The target was a PaaX-like protein from Sinobaca, possibly a single domain of it. Its site was a largely helical, hydrophobic patch bordered by charged residues and loops, and the binder was a 67-residue minibinder.

Target sequence: MLRQLITSKTRLRLLLKFFVRSENEAYLRQLAKEFNDSANAVRVELLRLTSEELLLTRDAGNTIMYRANKDHEYFEDIQRLVWRFTKWEEMKEICESPAVKQIYLGEFNEEKSFEYIVVHDMDQAGAGHMIFPKQGAPISMMSQEQFEEQKKSRTSCFKIWDYSYLSQLTK

Starting binder: MASEEERKFSLIALIAKLIKEYAKPPFGYTEEQVKEWLKEAIEILRRHGLDTKDLEEQYEELLRRGR

This is the structural model for those sequences.
Amino acid sequence: MLRQLITSKTRLRLLLKFFVRSENEAYLRQLAKEFNDSANAVRVELLRLTSEELLLTRDAGNTIMYRANKDHEYFEDIQRLVWRFTKWEEMKEICESPAVKQIYLGEFNEEKSFEYIVVHDMDQAGAGHMIFPKQGAPISMMSQEQFEEQKKSRTSCFKIWDYSYLSQLTK
Amino acid sequence: MASEEERKFSLIALIAKLIKEYAKPPFGYTEEQVKEWLKEAIEILRRHGLDTKDLEEQYEELLRRGR
């Protein structure tokens, strides 16, 4: 009873990673790096979410890939909640800009919520015409060079979207 | 596999954590916005036939603080 309101930040990061965009797959060491967290901490939460059937696994060579279970009875409700809090649907318009390369969720410190980080290529024609959400999520826009520098100062930073995913849609 | 109590705990824990984390800047949801999300969360639990007592108590506490 008392423990039901106590949850780790790692568990929240996992739910955001996998439920903002259900196509996302990731493995343990990738997640530990992105979360700046110990592999053991991430493993514990991955096993719990898998035992709850919220995540599925598949073997990929020498590693296990995790993804959201879209058939779970709670899937749509969890995703709706996640989208409501993160305003992910408003971020989808940003993905239409050819200058946008990746989108991350990142944490600066314990006193701030997650923010979107949009990595762009300012050298692309029309990069100054990027679409911004009109009434949307808080966003940090930066070049790849700025991202590599700012990533060093963040508690965690995990990828949600990559522009290479568009080539999968056109094929 | 996970019991109903474990799944209920996970759902309640997610809702509570989302509210706590997204009340902080830069999102900074207000107490009124948090009340709206608690109502939606209570509805989700009811739709799944899950006990809503813990979340209803949190909602009632916010009403007392918001005055």

At the start, binder helix 1 lay against target L12, L15, Y74, I78, L81 and F85. The following loop reached target E111 to F114, and helix 2 faced target D77, R80 and R84. All structures and binding outcomes here were computed, and none came from an assay. Each trial was compared with the parent sequence, the best design up to that point.

## Trial 1

L18->K gave a poorer predicted binder. In helix 1, the leucine had nestled among target L12, L81 and F85, whereas the lysine variant could not be placed reliably. Burying a charge among those nonpolar side chains was probably too costly.

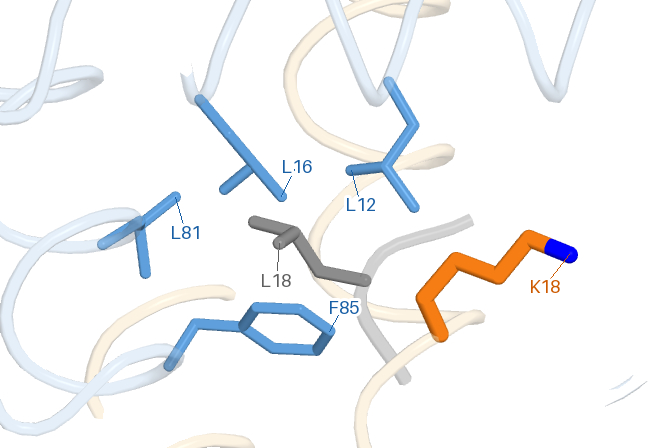
L18->K beside target L12, L81 and F85, with the old side chain gray, the new one orange and target residues blue. In every panel, a dashed line is a polar contact in that particular model; only those that persist from model to model count as bonds in the text.

## Trial 2

K17->Q improved the modelled interface and entered the parent sequence. The helix 1 lysine had lain against target T7, K9 and L12; glutamine stayed on T7 and L12 and hydrogen-bonded to T7. A neutral amide plausibly suited the neighbourhood of target K9 better than another positive charge.

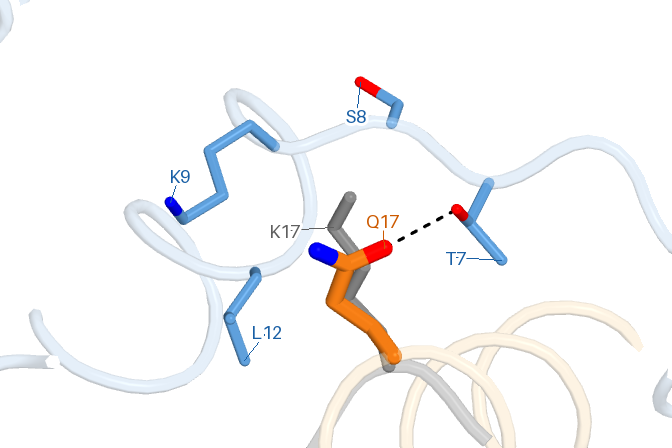
K17->Q with target T7, S8, K9 and L12.

## Trial 3

With K8->Q + L18->K + W37->M, the modelled interaction got weaker. The binder shifted: position 8 nearly left target Y74, position 18 lost target F85, and position 37 in helix 2 lost target L81. K18 was the likeliest cause, given trial 1, though the other swaps may have contributed.

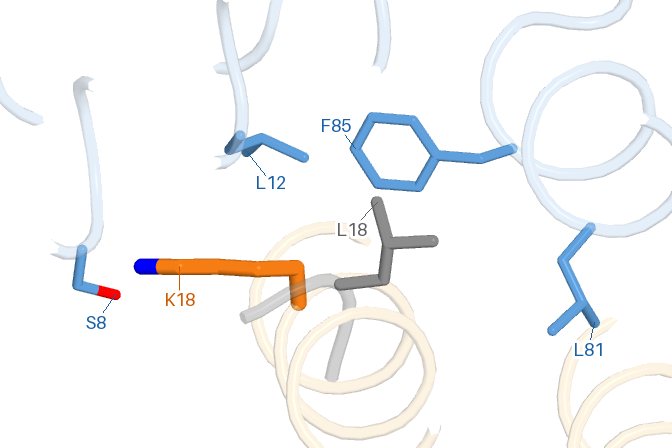
L18->K with target S8, L12, L81 and F85.

## Trial 4

E36->K was predicted to be harmless, but offered no gain and was not kept. The helix 2 glutamate had only grazed target R84, and lysine found no lasting partner, suggesting that this position contributed little.

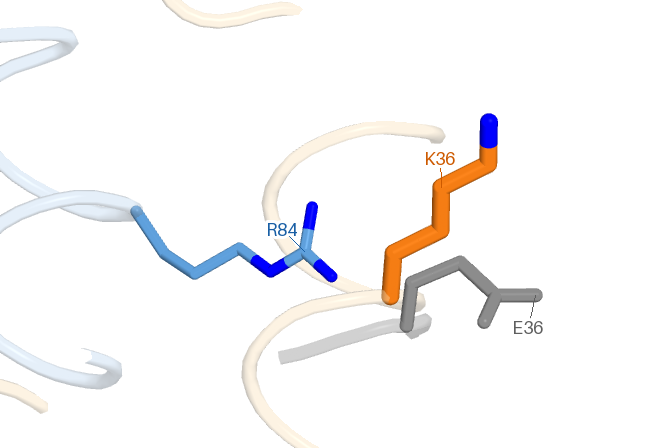
E36->K with target R84.

## Trial 5

Q33->R left the modelled interaction about level, and the parent sequence stood. Glutamine had brushed target K87 and Q135. Arginine formed a salt bridge with target E90 but pressed against the positive K87, so attraction and repulsion may have cancelled.

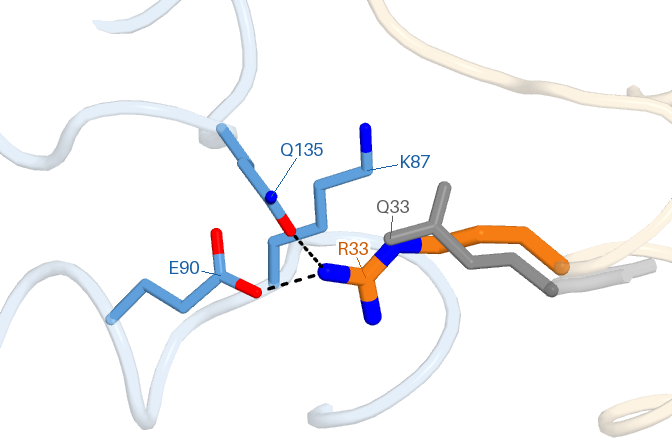
Q33->R with target K87, E90 and Q135.

## Trial 6

P25->K made a better predicted binder and was carried forward. The loop proline had only skimmed target E111, lysine held no steady contact, and binder L18 lost target L12. The contacts did not explain the gain.

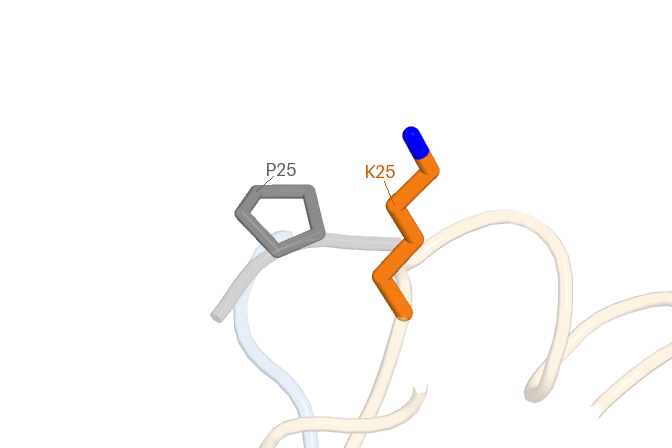
P25->K, with the old binder laid onto the new pose and no target residue near enough to draw.

## Trial 7

The modelled interface deteriorated sharply with R7->Y + I12->L + K24->W. In helix 1, Y7 gained a hydrogen bond to target E53, and L12 added target L2 to its contact with M1. In the loop, tryptophan gave up lysine's hydrogen bond to the target E110 backbone and its contact with S113. That loss may have outweighed the gains, but no swap was tested alone.

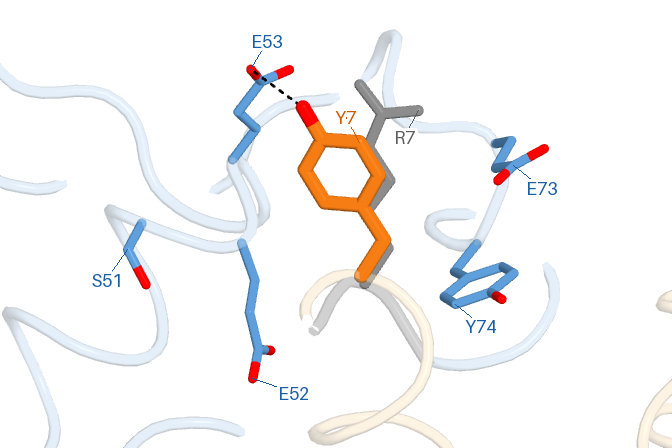
R7->Y with target E52, E53, E73 and Y74.

## Trial 8

K20->Y + E21->Q + F27->L produced a much poorer predicted binder. Position 20 lost its hydrogen bond to target T7, and position 21 lost target L12 and a salt bridge with K9. Binder F27 had spread across target F85, T86, L105, F114 and Y116, while the smaller leucine scarcely reached F85 and K87. Any of these losses could have mattered.

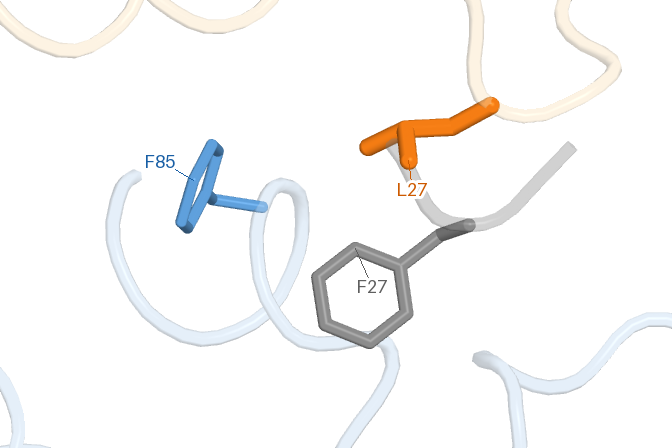
F27->L with target F85, the old binder laid onto the new pose.

## Trial 9

P26->K was predicted to be very harmful. The loop proline had rested on target F85. Lysine instead lay along target K112 to F114 and paired with E107, but approached the like-charged K9. Binder K8 and F9 also lost their contacts, so the new loop arrangement may have come at the expense of helix 1.

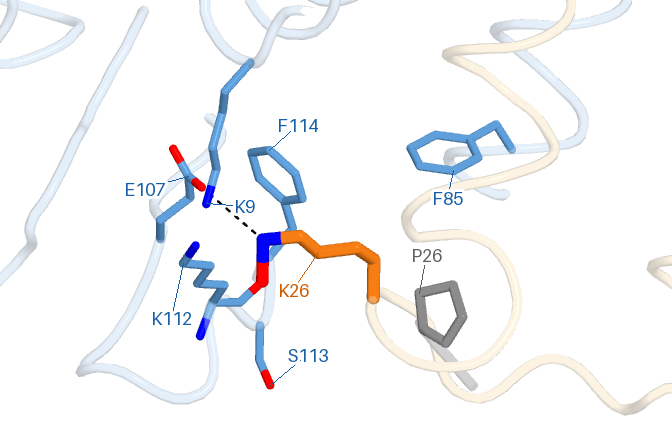
P26->K with target K9, F85, E107 and K112 to F114.

## Trial 10

Y22->K weakened the modelled interaction. At the end of helix 1, tyrosine had leaned on target F85, and lysine made no stable contact in its place. An aromatic ring probably covered that phenylalanine better than a flexible, charged chain could.

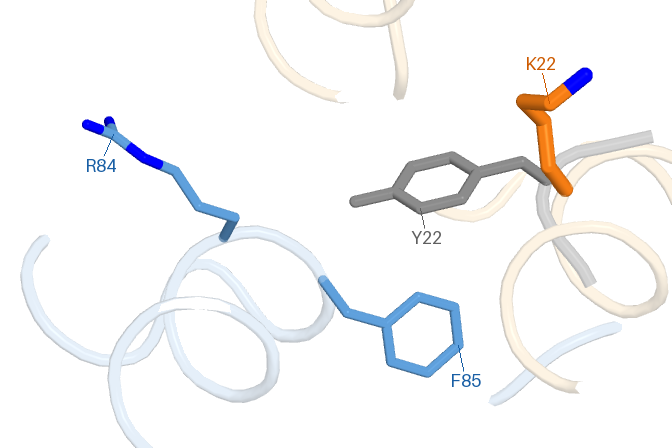
Y22->K with target R84 and F85.

## Trial 11

After S10->G, the modelled interface deteriorated badly. Serine had hydrogen-bonded to target E52 through both side chain and backbone; glycine hardly met it, and binder K8 and F9 lost their packing. Removing the hydroxyl and making helix 1 more flexible could both have loosened this end.

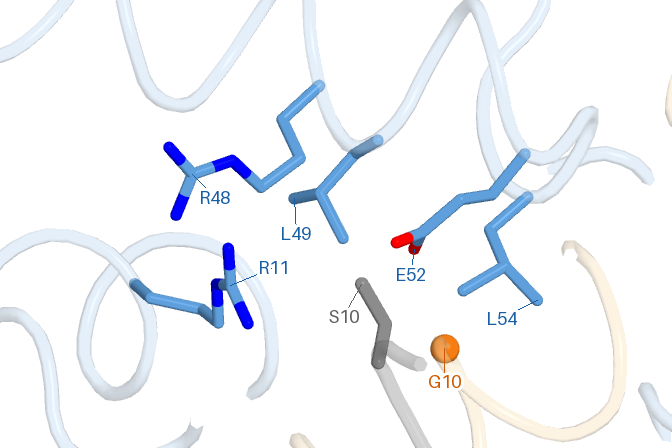
S10->G with target R11, R48 and E52.

## Trial 12

E40->K made the modelled interaction far weaker. The helix 2 glutamate had formed salt bridges with target R80 and R84, and lysine made only glancing contact. Unlike the reversal in trial 4, this one broke established ion pairs, which likely explained the difference.

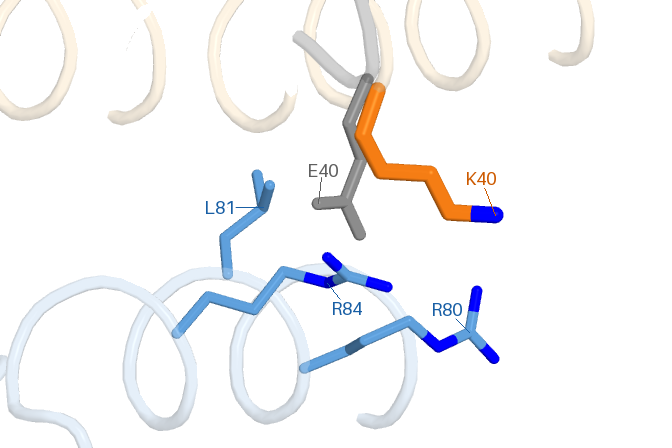
E40->K with target R80, L81 and R84.

## Trial 13

E6->N + E21->V + K24->Y was predicted to be strongly harmful. The pose moved, although position 6 stayed marginal to target E52. Valine retained target L12 and F85 without the K9 salt bridge, and tyrosine lost the hold on target E110 and S113. As in trial 7, an aromatic residue at 24 found no partner, but its share of the decline was unresolved.

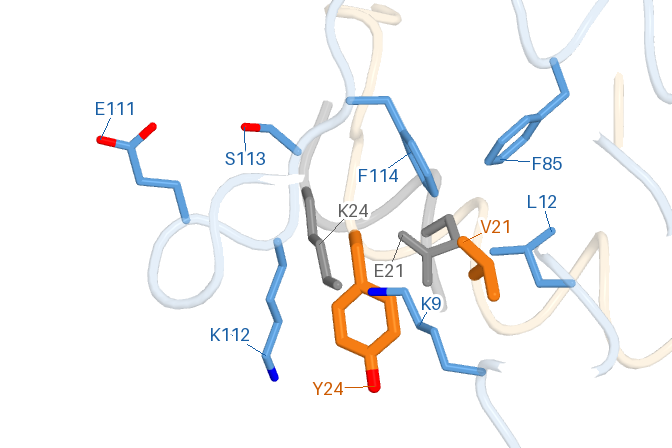
E21->V + K24->Y with target K9, L12, F85 and E111 to F114.

## Trial 14

A2->S + E40->Q + E57->Q yielded a far poorer predicted binder. Position 2 had little contact to lose. Q40 traded salt bridges with target R80 and R84 for a hydrogen bond to R84, and Q57 in helix 3 lost the bridge to target R3. Neutralizing the acids seemed the likely cause, though their effects were not separated.

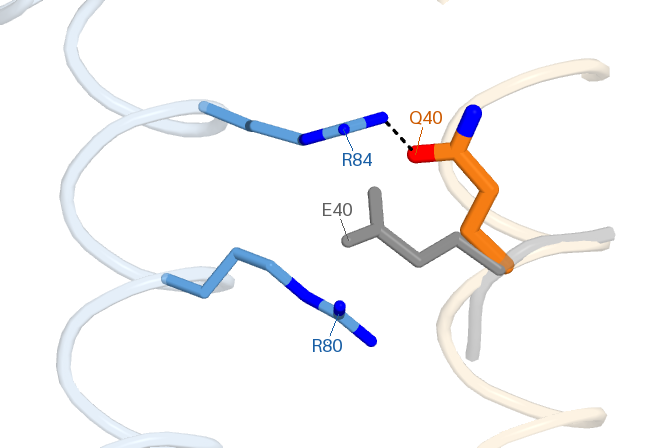
E40->Q with target R80 and R84.

## Trial 15

With P26->K + W37->F + D54->E, the modelled interface improved, and all three swaps joined the parent sequence. In helix 3, the longer glutamate kept aspartate's hydrogen bonds to the target M1 to R3 backbone and its R3 salt bridge, while adding packing against M1. Position 37 moved from target R84 to L81, a natural partner for a phenyl ring.

Binder K26 only brushed target E111, without the close approach to K9 seen in trial 9. Binder L18 gained target L81, while binder E21 lost its salt bridge. No single swap could be credited.

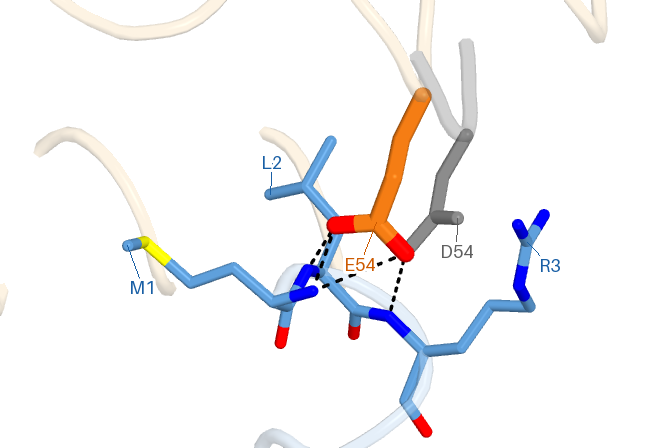
D54->E with target M1, L2 and R3.

## Trial 16

F27->Y made no appreciable difference to predicted binding and was not adopted. Phenylalanine had lain along target E111 to S113; tyrosine touched S113 and bonded to it through its own backbone. Binder Y29 lost its hydrogen bond to that serine, perhaps evening the exchange.

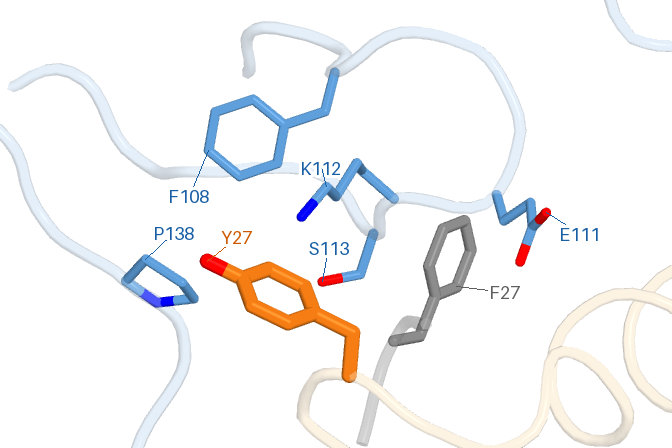
F27->Y with target F108, E111 to S113 and P138.

## What the predictions favored

The best design came from trial 15 and carried K17->Q + P25->K + P26->K + W37->F + D54->E. It was a far better predicted binder than the start, with a confidently modelled interface.

Final binder: MASEEERKFSLIALIAQLIKEYAKKKFGYTEEQVKEFLKEAIEILRRHGLDTKELEEQYEELLRRGR

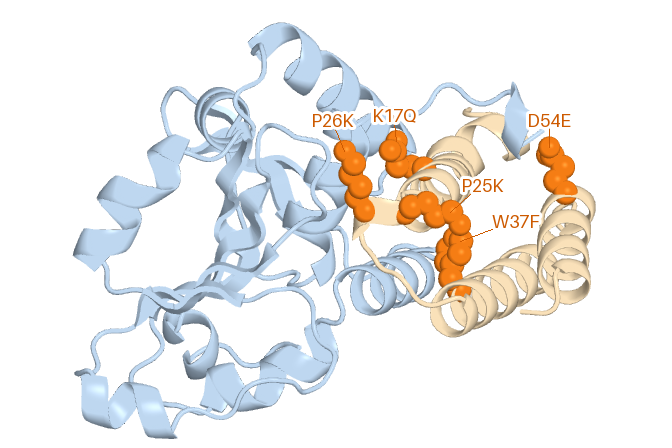
The final complex, with the target pale blue, the binder pale orange and side chains changed from the start as orange spheres.

The predictions favored a nonpolar centre, with binder L18 and an aromatic residue at 22 covering target F85. Binder L11, L14, I15, F37 and I44 extended that surface over target Y74, I78 and L81, though none was tested alone.

Around it, they favored matched polar groups: serine at 10 for target E52, glutamine over lysine at 17 near target T7, and an acid at 40 for target R80 and R84. Support for E54 at the target's N terminus, K24 in the loop and an aromatic ring at 27 rested mainly on combined swaps. Lysine at 25 helped for no evident reason, and positions 33 and 36 tolerated a positive charge.

The predictions disfavored lysine at binder positions 18, 22 and 40, glycine at 10, and possibly aromatic residues at 24. Lysine at 26 was very harmful alone in the models and was accommodated only alongside F37 and E54.